Nanobody variants against a DUF4325 domain-containing protein from Leuconostoc

Target sequence, possibly one domain of the protein: MIVYVHDIVEDSFSPIFGKLLWQEVEKNGNVVRESEITLDFYGIDGFTTLFFNAMFIEIKEKYAKEQALKIIDKIIIKNIGDNDVKTFYRSQRGIKSKIDPENV

Starting nanobody, numbered sequentially along the chain: QVQLQESGGGLVQSGGSLRLSCAASRNISSFRSLGWYRQAPGNQRELVASIRKDGIIVYVDSVKGRFTISRDIAENTVYLQMNSLNPEDTAVYYCKGVEWIGGRNTEYWGKGTQVTVSS

Structure prediction before any mutation:
């Protein structure tokens, strides 16, 4: 599935929009059954770790450890600027460490 | 360029009410969203409330049930009704508009209006 981030979020830094982004992903399809989840960042930039942490927390809190890790690994980011790529993967590493502190 | 101008800030006692206004220099019907943000000294600017072109409204938890965002398209104005104010609501309040232009979210910010809530 493909989700266009600019259609869903009204800023790139507020944690509530990170949360709402993932809620919209869940509305677009069954994230457990999808082979790939693409987030397309065309037309928006300036994301914070607070934003992405809030998005990843939605996954951590809804799914059991193994399923949460599988869902996170399905996320593909496209049309994203270099600084936002770094922020995304910093947040992803952080949430994975919280989900499975033994497997870093 | 779009100009956004806030008004209606001031000093109010705890439990009181204020109504903020944000007047835009052109038609607000073209904006994909309009919103209110606030920043207290030493803090990051944070969302308070927003309203999308399609009518979807978002509030942060700390203001739900106390604050109401609305817009008047004919007057090119967005409002924030703030009830049951407490000292933690003390901040500069900024109006923000977002347009989708040429494949980009373009942001416009007002200069802010001070809201001070005394205990």
């Amino acid at each position: 599935m493909i989700v266009y981030v600019h259609d869903i979020v009204e800023d790139s830094f507020s944690p509530i929009f990170g949360k709402l982004l993932w809620q919209e992903v869940e509305k677009n399809g069954n994230v457990v059954r999808e082979s790939e989840i693409t987030l397309d960042f065309y037309g928006i930039d300036g994301f914070t770790t607070l934003f992405f942490n809030a998005m990843f927390i939605e996954i951590k809190e809804k799914y059991a450890k193994e399923q949460a890790l599988k869902i996170i690994d399905k996320i593909i980011i496209k049309n994203i600027g270099d600084n936002d790529v770094k922020t995304f993967y910093r947040s992803q590493r952080g949430i994975k460490s919280k989900i499975d502190p033994e497997n870093v | 360029q779009v100009q956004l101008q806030e008004s209606g800030g001031g000093l109010v006692q705890s439990g009181g009410s204020l109504r903020l206004s944000c007047a835009a220099s052109r038609n607000i019907s073209s904006f994909r969203s309009l919103g209110w943000y606030r920043q207290a000294p030493g803090n990051q600017r944070e969302l308070v409330a927003s309203i999308r072109k399609d009518g979807i409204i978002v509030y942060v938890d700390s203001v739900k049930g106390r604050f109401t965002i609305s817009r008047d398209i004919a007057e090119n104005t967005v409002y924030l009704q703030m009830n049951s104010l407490n000292p933690e609501d003390t901040a500069v309040y900024y109006c923000k508009g977002v347009e989708w232009i040429g494949g980009r979210n373009t942001e416009y910010w007002g200069k802010g209006t001070q809201v001070t809530v005394s205990s």

All structures and binding effects described here were computed, not measured.

(1) Tyrosine was introduced in place of Arg52 and leucine in place of Val58, both in CDR2. Arg52 had rested against target Glu10, and Val58 against target Ile16 and Leu20. Computed binding went down sharply relative to the starting design. The variant could not be placed reliably on the target, so its contacts were unknown. Lost charge near Glu10 or crowding by the longer leucine may have been responsible.

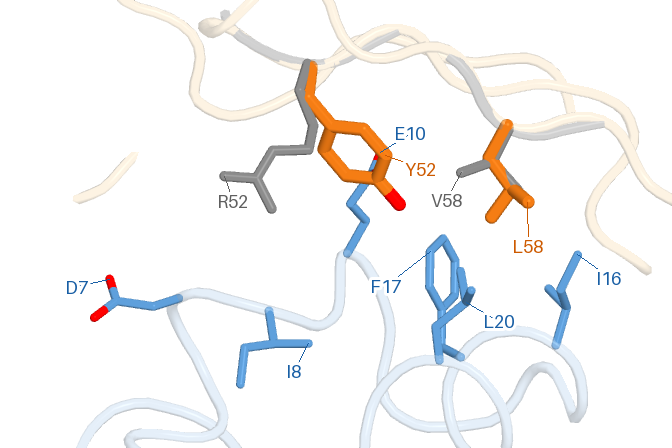
Tyr52 and Leu58 laid onto the parent's pose near target Glu10, Ile16 and Leu20, with old side chains gray, new ones orange and target residues blue. Here and below, any dashes link polar atoms that lie close in one sampled model; the discussion ignores those that don't recur across predictions.

(2) This variant carried phenylalanine in place of Leu34 (CDR1) and serine in place of Asn105 (CDR3). Leu34 had no stable target contact, while Asn105 formed a backbone-to-backbone hydrogen bond with target Gly43. The variant came out ahead in the prediction and became the parent. Ser105 kept that bond, and Phe34 stayed off the target. Binder Arg32 gained contacts with target Asp7 and a salt bridge to Glu10, while binder Ser50 lost its hydrogen bond to Glu10. Either substitution may have helped indirectly by repositioning Arg32.

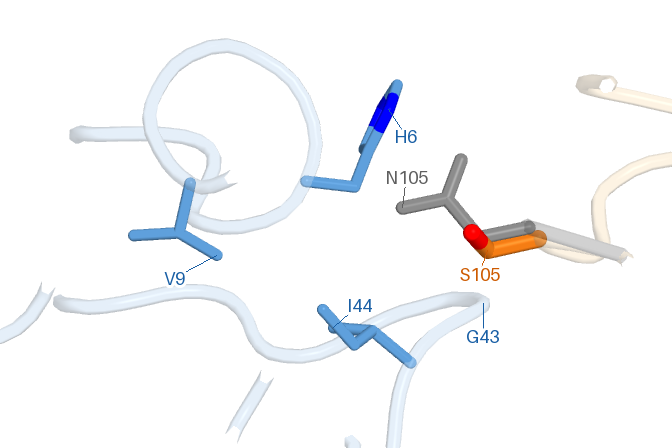
Serine in place of Asn105, with target His6, Val9, Gly43 and Ile44.

(3) Serine was tested in place of Thr106, a CDR3 residue with no persistent target contact. Predicted affinity decreased greatly. Ser106 did not engage the target either, but binder Arg32 shifted from target Asp7 toward His6, and binder Trp100 left target Tyr42. Direct contacts did not explain the loss; the branched threonine may have supported the loop's shape.

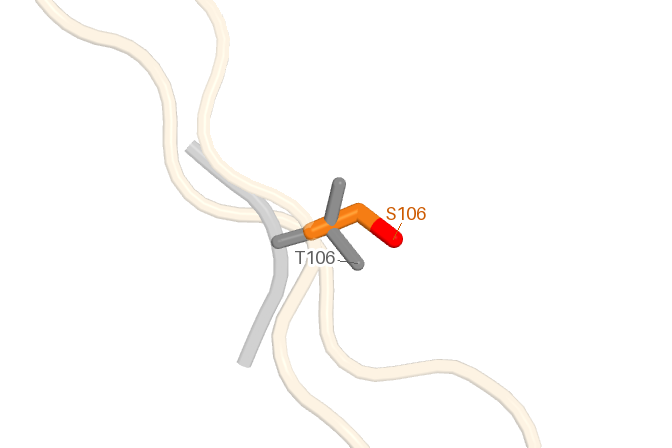
Serine in place of Thr106, with no target residue close enough to be drawn.

(4) Glutamate in place of Ser33 (CDR1) was combined with tyrosine in place of Gly103 (CDR3). Ser33 had lain against target Glu10 and hydrogen-bonded to it, and Gly103 had grazed target Tyr42 and Gly43. The modelled interaction became much weaker. No dependable binding arrangement emerged. A larger, negatively charged side chain beside Glu10 was a plausible cause, although the tyrosine may have contributed.

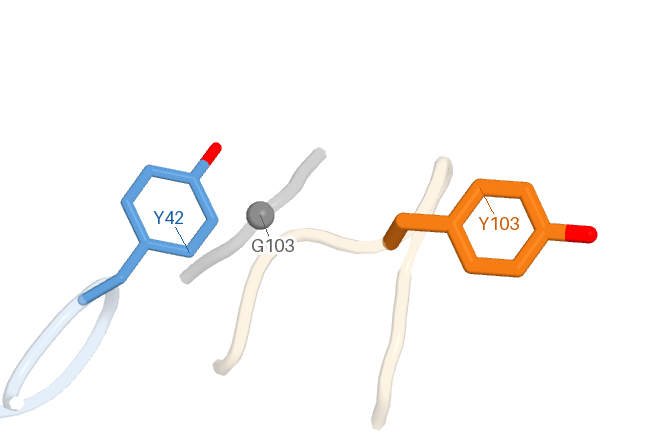
Tyrosine in place of Gly103, laid onto the parent's pose near target Tyr42.

(5) Asparagine was put in place of Arg32 in CDR1. The arginine had hydrogen-bonded to the backbone of target His6 and Asp7, leaned on Asp7 and formed a salt bridge with Glu10. In the prediction, the variant scored below the parent. Asn32 made no lasting contact, and binder Ser33 and Arg52 lost polar links to Glu10, although Ser50 regained one. Asparagine probably lacked the reach and charge for this acidic stretch.

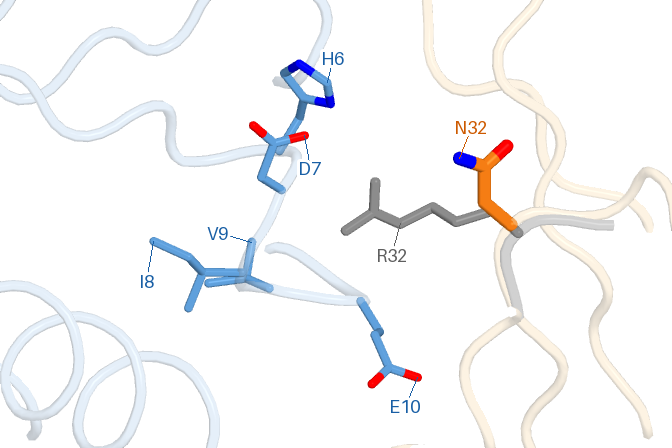
Asparagine in place of Arg32, with target His6, Asp7, Ile8, Val9 and Glu10.

(6) The next variant had arginine in place of Ile56 (CDR2) and serine in place of Glu107 (CDR3). Ile56 had no consistent target contact, and Glu107 had only brushed target Glu10. Computed binding went up, and both substitutions were carried forward. Arg56 hydrogen-bonded to the backbone of target Ile8 and formed a salt bridge with Glu10, while Ser107 stayed clear of the target. Both changes made the surroundings of Glu10 more positive, so either could have accounted for the gain.

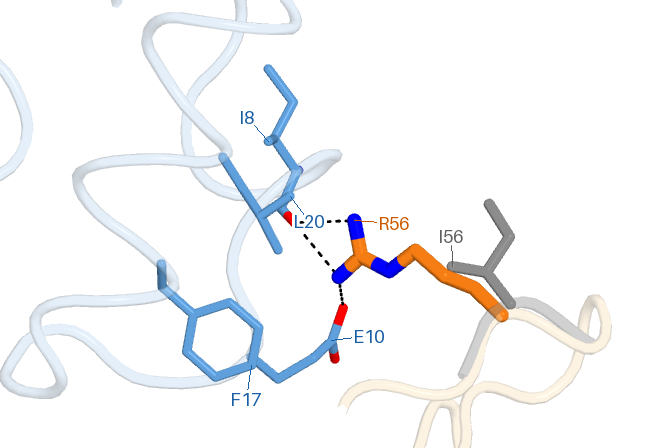
Arginine in place of Ile56, with target Ile8, Glu10, Phe17 and Leu20.

(7) Tyrosine in place of Gly103 was paired with alanine in place of Ser105. Gly103 had made slight contact with target Tyr42 and Gly43, and Ser105 held the backbone bond to Gly43. The variant came out behind in the prediction. Tyr103 settled against Tyr42, but binder Trp100 lost that contact, and Ala105 no longer bonded to Gly43. Binder Arg32 also traded hydrogen bonds to target His6 and Asp7 for one to Val9. The new aromatic contact apparently did not make up for a disturbed CDR3.

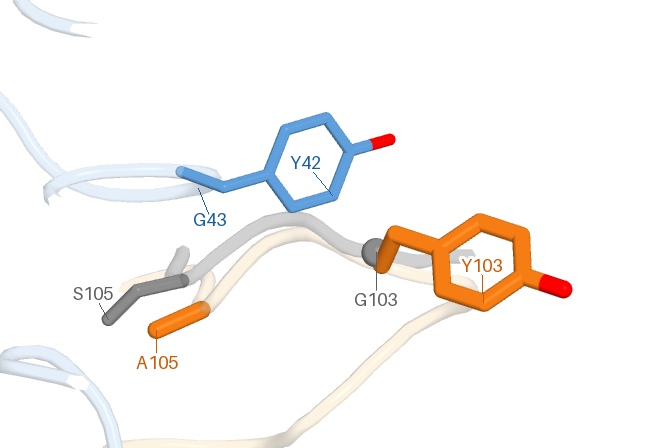
Tyrosine in place of Gly103 and alanine in place of Ser105, with target Tyr42 and Gly43.

(8) Leucine was introduced in place of Ser33 and lysine in place of Arg56. Both original residues had bonded to target Glu10, and Arg56 also to the target Ile8 backbone. Predicted affinity decreased steeply. Leu33 touched Glu10 but had no hydroxyl to bond with it, and Lys56 made no regular contact. Binder Arg32 lost target Asp7 and Glu10, although binder Ser50 and Arg52 gained hydrogen bonds. Disruption of the polar network around Glu10 was the likely cause, with the share of each substitution unresolved.

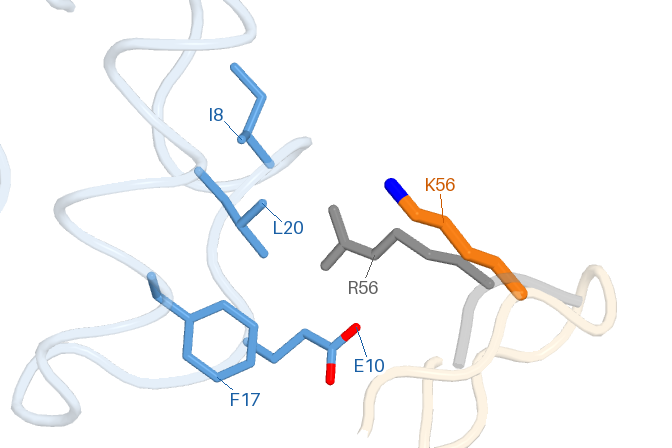
Lysine in place of Arg56, with target Ile8, Glu10, Phe17 and Leu20.

(9) This variant had lysine in place of Arg52 and isoleucine in place of Arg104 (CDR3). Arg52 had bonded to the target Asp7 backbone and formed a salt bridge with Glu10; Arg104 had only skimmed target Gly43 in this parent. The prediction placed the variant far below the parent. Lys52 reproduced the arginine's contacts, and Ile104 had none that persisted. Binder Arg32 lost target Asp7, and binder Arg56 lost target Ile8. Those indirect losses, or removal of a positive charge facing an acidic surface, may have mattered.

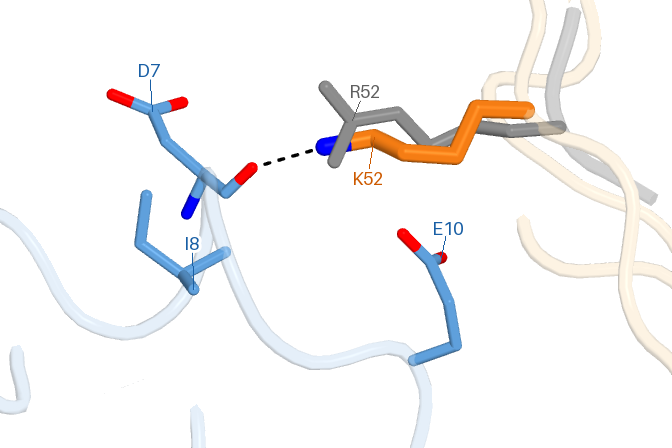
Lysine in place of Arg52, with target Asp7, Ile8 and Glu10.

(10) Glycine was tested in place of Arg32, which had engaged target His6, Asp7 and Glu10. The modelled interaction weakened. Gly32 made no stable contact, binder Arg52 lost its salt bridge to Glu10, and binder Trp100 left target Tyr42 and Gly43. Binder Ser50 again bonded to Glu10. Together with the asparagine result, this suggested that Arg32 helped to position its neighbours as well as making its own bonds.

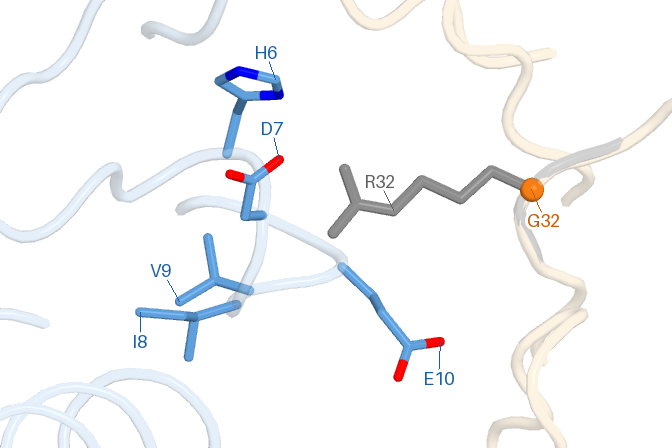
Glycine in place of Arg32, with target His6, Asp7, Ile8, Val9 and Glu10.

(11) Tyrosine was put in place of Ser50, a CDR2 residue in marginal contact with target Glu10 and Phe17. Computed binding went down by a wide margin. Tyr50 pressed against both residues, but binder Arg56 lost its links to target Ile8 and Glu10. The ring probably crowded a space better suited to a small side chain.

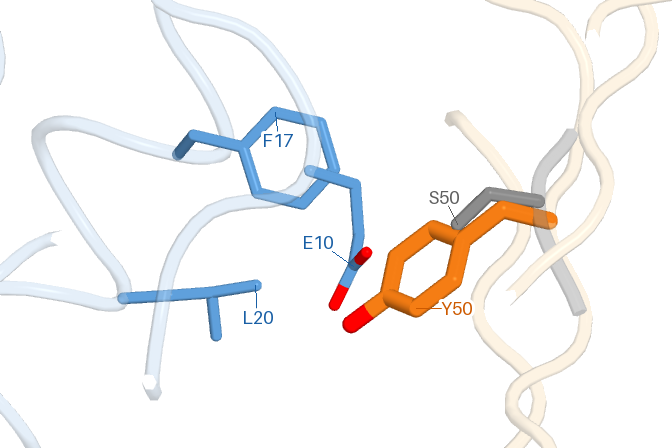
Tyrosine in place of Ser50, with target Glu10, Phe17 and Leu20.

(12) Aspartate was introduced in place of Lys96 in CDR3, which had hydrogen-bonded to the backbone of target Glu10. The variant fell far behind in the prediction. Its position on the target was too uncertain to assign contacts. Aspartate could not replace lysine as a hydrogen-bond donor, and it was probably repelled by target Glu10 and Asp11.

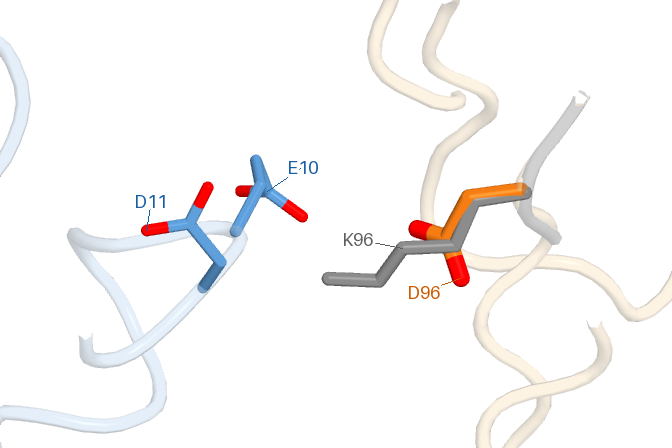
Aspartate in place of Lys96, laid onto the parent's pose near target Glu10 and Asp11.

(13) Tyrosine was tested in place of Arg56, removing the side chain that bonded to target Ile8 and Glu10. Predicted affinity was essentially unchanged, and the parent was retained. Tyr56 only grazed target Leu20, and binder Arg32 lost a hydrogen bond to target His6. The Arg56 salt bridge therefore seemed dispensable, which raised the possibility that Ser107 had driven the gain in variant 6, and Leu33 the loss in variant 8.

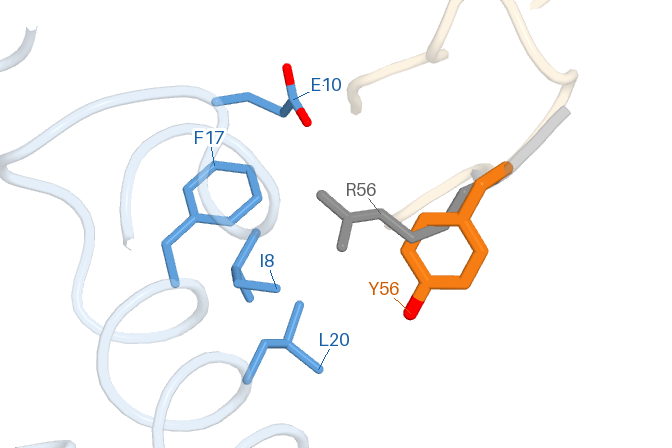
Tyrosine in place of Arg56, with target Ile8, Glu10, Phe17 and Leu20.

(14) Arginine in place of Ser33 was combined with isoleucine in place of Val98 (CDR3). Ser33 had hydrogen-bonded to target Glu10, which Val98 touched lightly. The modelled interaction became far weaker. No reliable arrangement of the complex was obtained. Arginine's charge should have suited Glu10, so excess bulk at one or both positions was the more likely explanation.

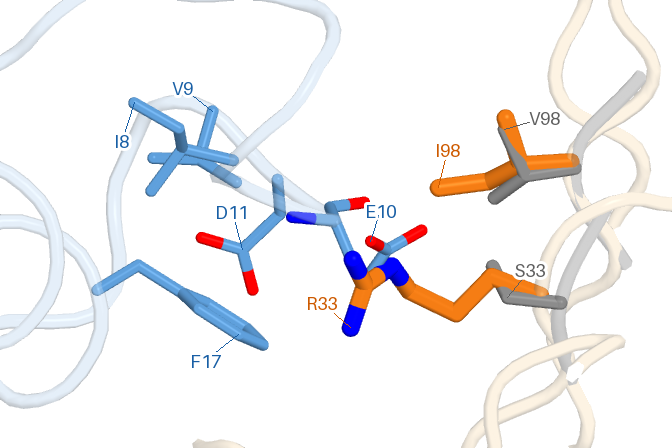
Arginine in place of Ser33 and isoleucine in place of Val98, laid onto the parent's pose near target Val9, Glu10 and Asp11.

(15) Leucine was put in place of Ser105, whose backbone bonded to that of target Gly43. Predicted affinity increased, making this variant the parent. Leu105 preserved the bond and added a nonpolar contact with target Ile44. Binder Arg32 exchanged hydrogen bonds to target His6 and Asp7 for one to the Val9 backbone. The gain probably came from covering hydrophobic surface that serine was too short to reach.

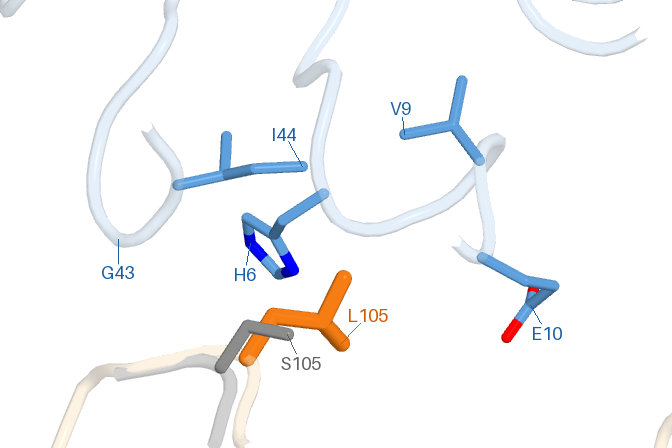
Leucine in place of Ser105, with target His6, Val9, Glu10, Gly43 and Ile44.

(16) Valine was introduced in place of Tyr59, a CDR2 residue in glancing contact with target Ile16. The variant scored about level with the parent in the prediction and was not carried forward. Val59 touched Ile16 just as lightly, suggesting that the aromatic ring had contributed little.

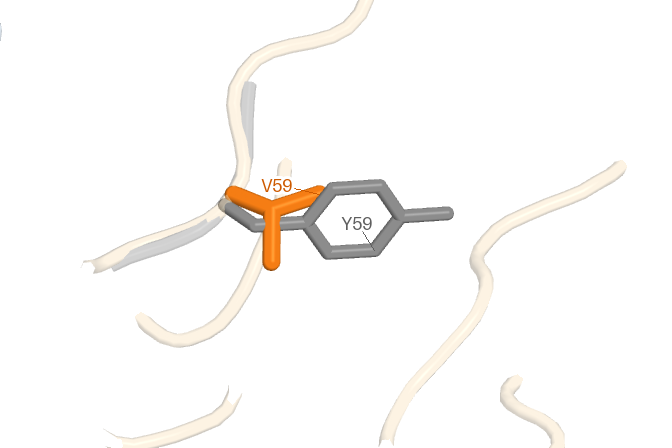
Valine in place of Tyr59, with no target residue close enough to be drawn.

(17) Tyrosine in place of Ser50 was paired with valine in place of Leu105. Ser50 had brushed target Glu10 and Phe17, while Leu105 engaged target Gly43 and Ile44. Computed binding went down. Val105 kept those contacts and added target His6, and Tyr50 again lay against Glu10 and Phe17. Binder Arg32, Arg52 and Arg56 lost contacts with target Asp7, Glu10 and Ile8, respectively. Given variant 11, the tyrosine was the likelier cause; the effect of valine alone remained unknown.

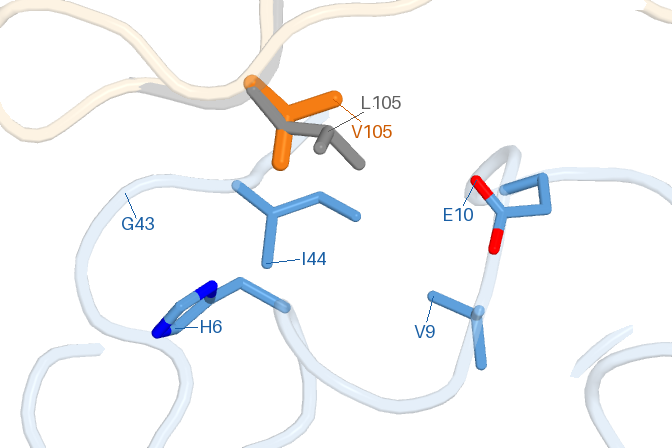
Valine in place of Leu105, with target His6, Val9, Glu10, Gly43 and Ile44.

Variant 15 was the best design overall. It differed from the start by Phe34, Arg56, Leu105 and Ser107, and it scored far above the start in the prediction, with a confidently modelled interface.

Final sequence: QVQLQESGGGLVQSGGSLRLSCAASRNISSFRSFGWYRQAPGNQRELVASIRKDGRIVYVDSVKGRFTISRDIAENTVYLQMNSLNPEDTAVYYCKGVEWIGGRLTSYWGKGTQVTVSS

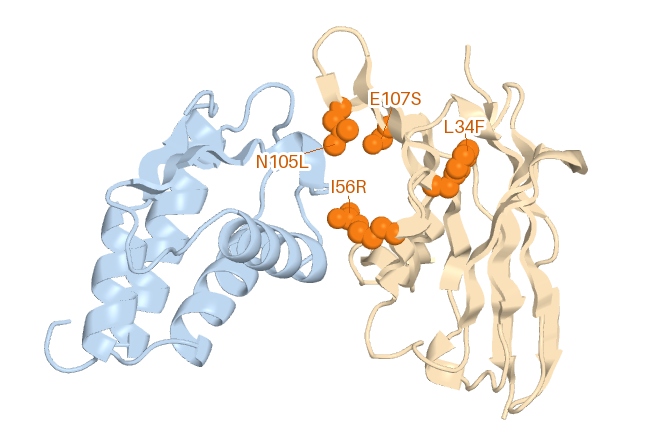
The final complex, with the target pale blue, the binder pale orange and the side chains that differ from the start as orange spheres.

The predictions favored a binder that surrounded target Glu10 with positive charges and hydrogen-bond donors. Binder Arg32 and Arg52 formed salt bridges to it, Ser33 bonded to it, and Lys96 held its backbone. Single substitutions supported long, basic side chains at positions 32 and 96, whereas position 56 accepted tyrosine about as well as arginine. Small polar residues were favored at positions 50 and 33, although substitutions at 33 were never tested alone.

At the target's Tyr42 to Asp45 loop, the predictions favored a hydrophobic residue at binder position 105 that reached Ile44 while keeping the backbone bond to Gly43. Binder Trp100 covered target His6, Tyr42 and Gly43, and binder Arg104 paired with target Asp45. Elsewhere, framework Tyr37 engaged target Asp11 and Phe13, while binder Leu47 and Val58 met the nonpolar helix residues Phe17 and Ile16. None of these supporting residues was varied in isolation.

The changes to avoid, according to the predictions, were acidic side chains near target Glu10 and Asp11, added bulk at binder positions 33 and 50, and shortening of Arg32. Thr106 was also best retained, despite having no steady contact of its own.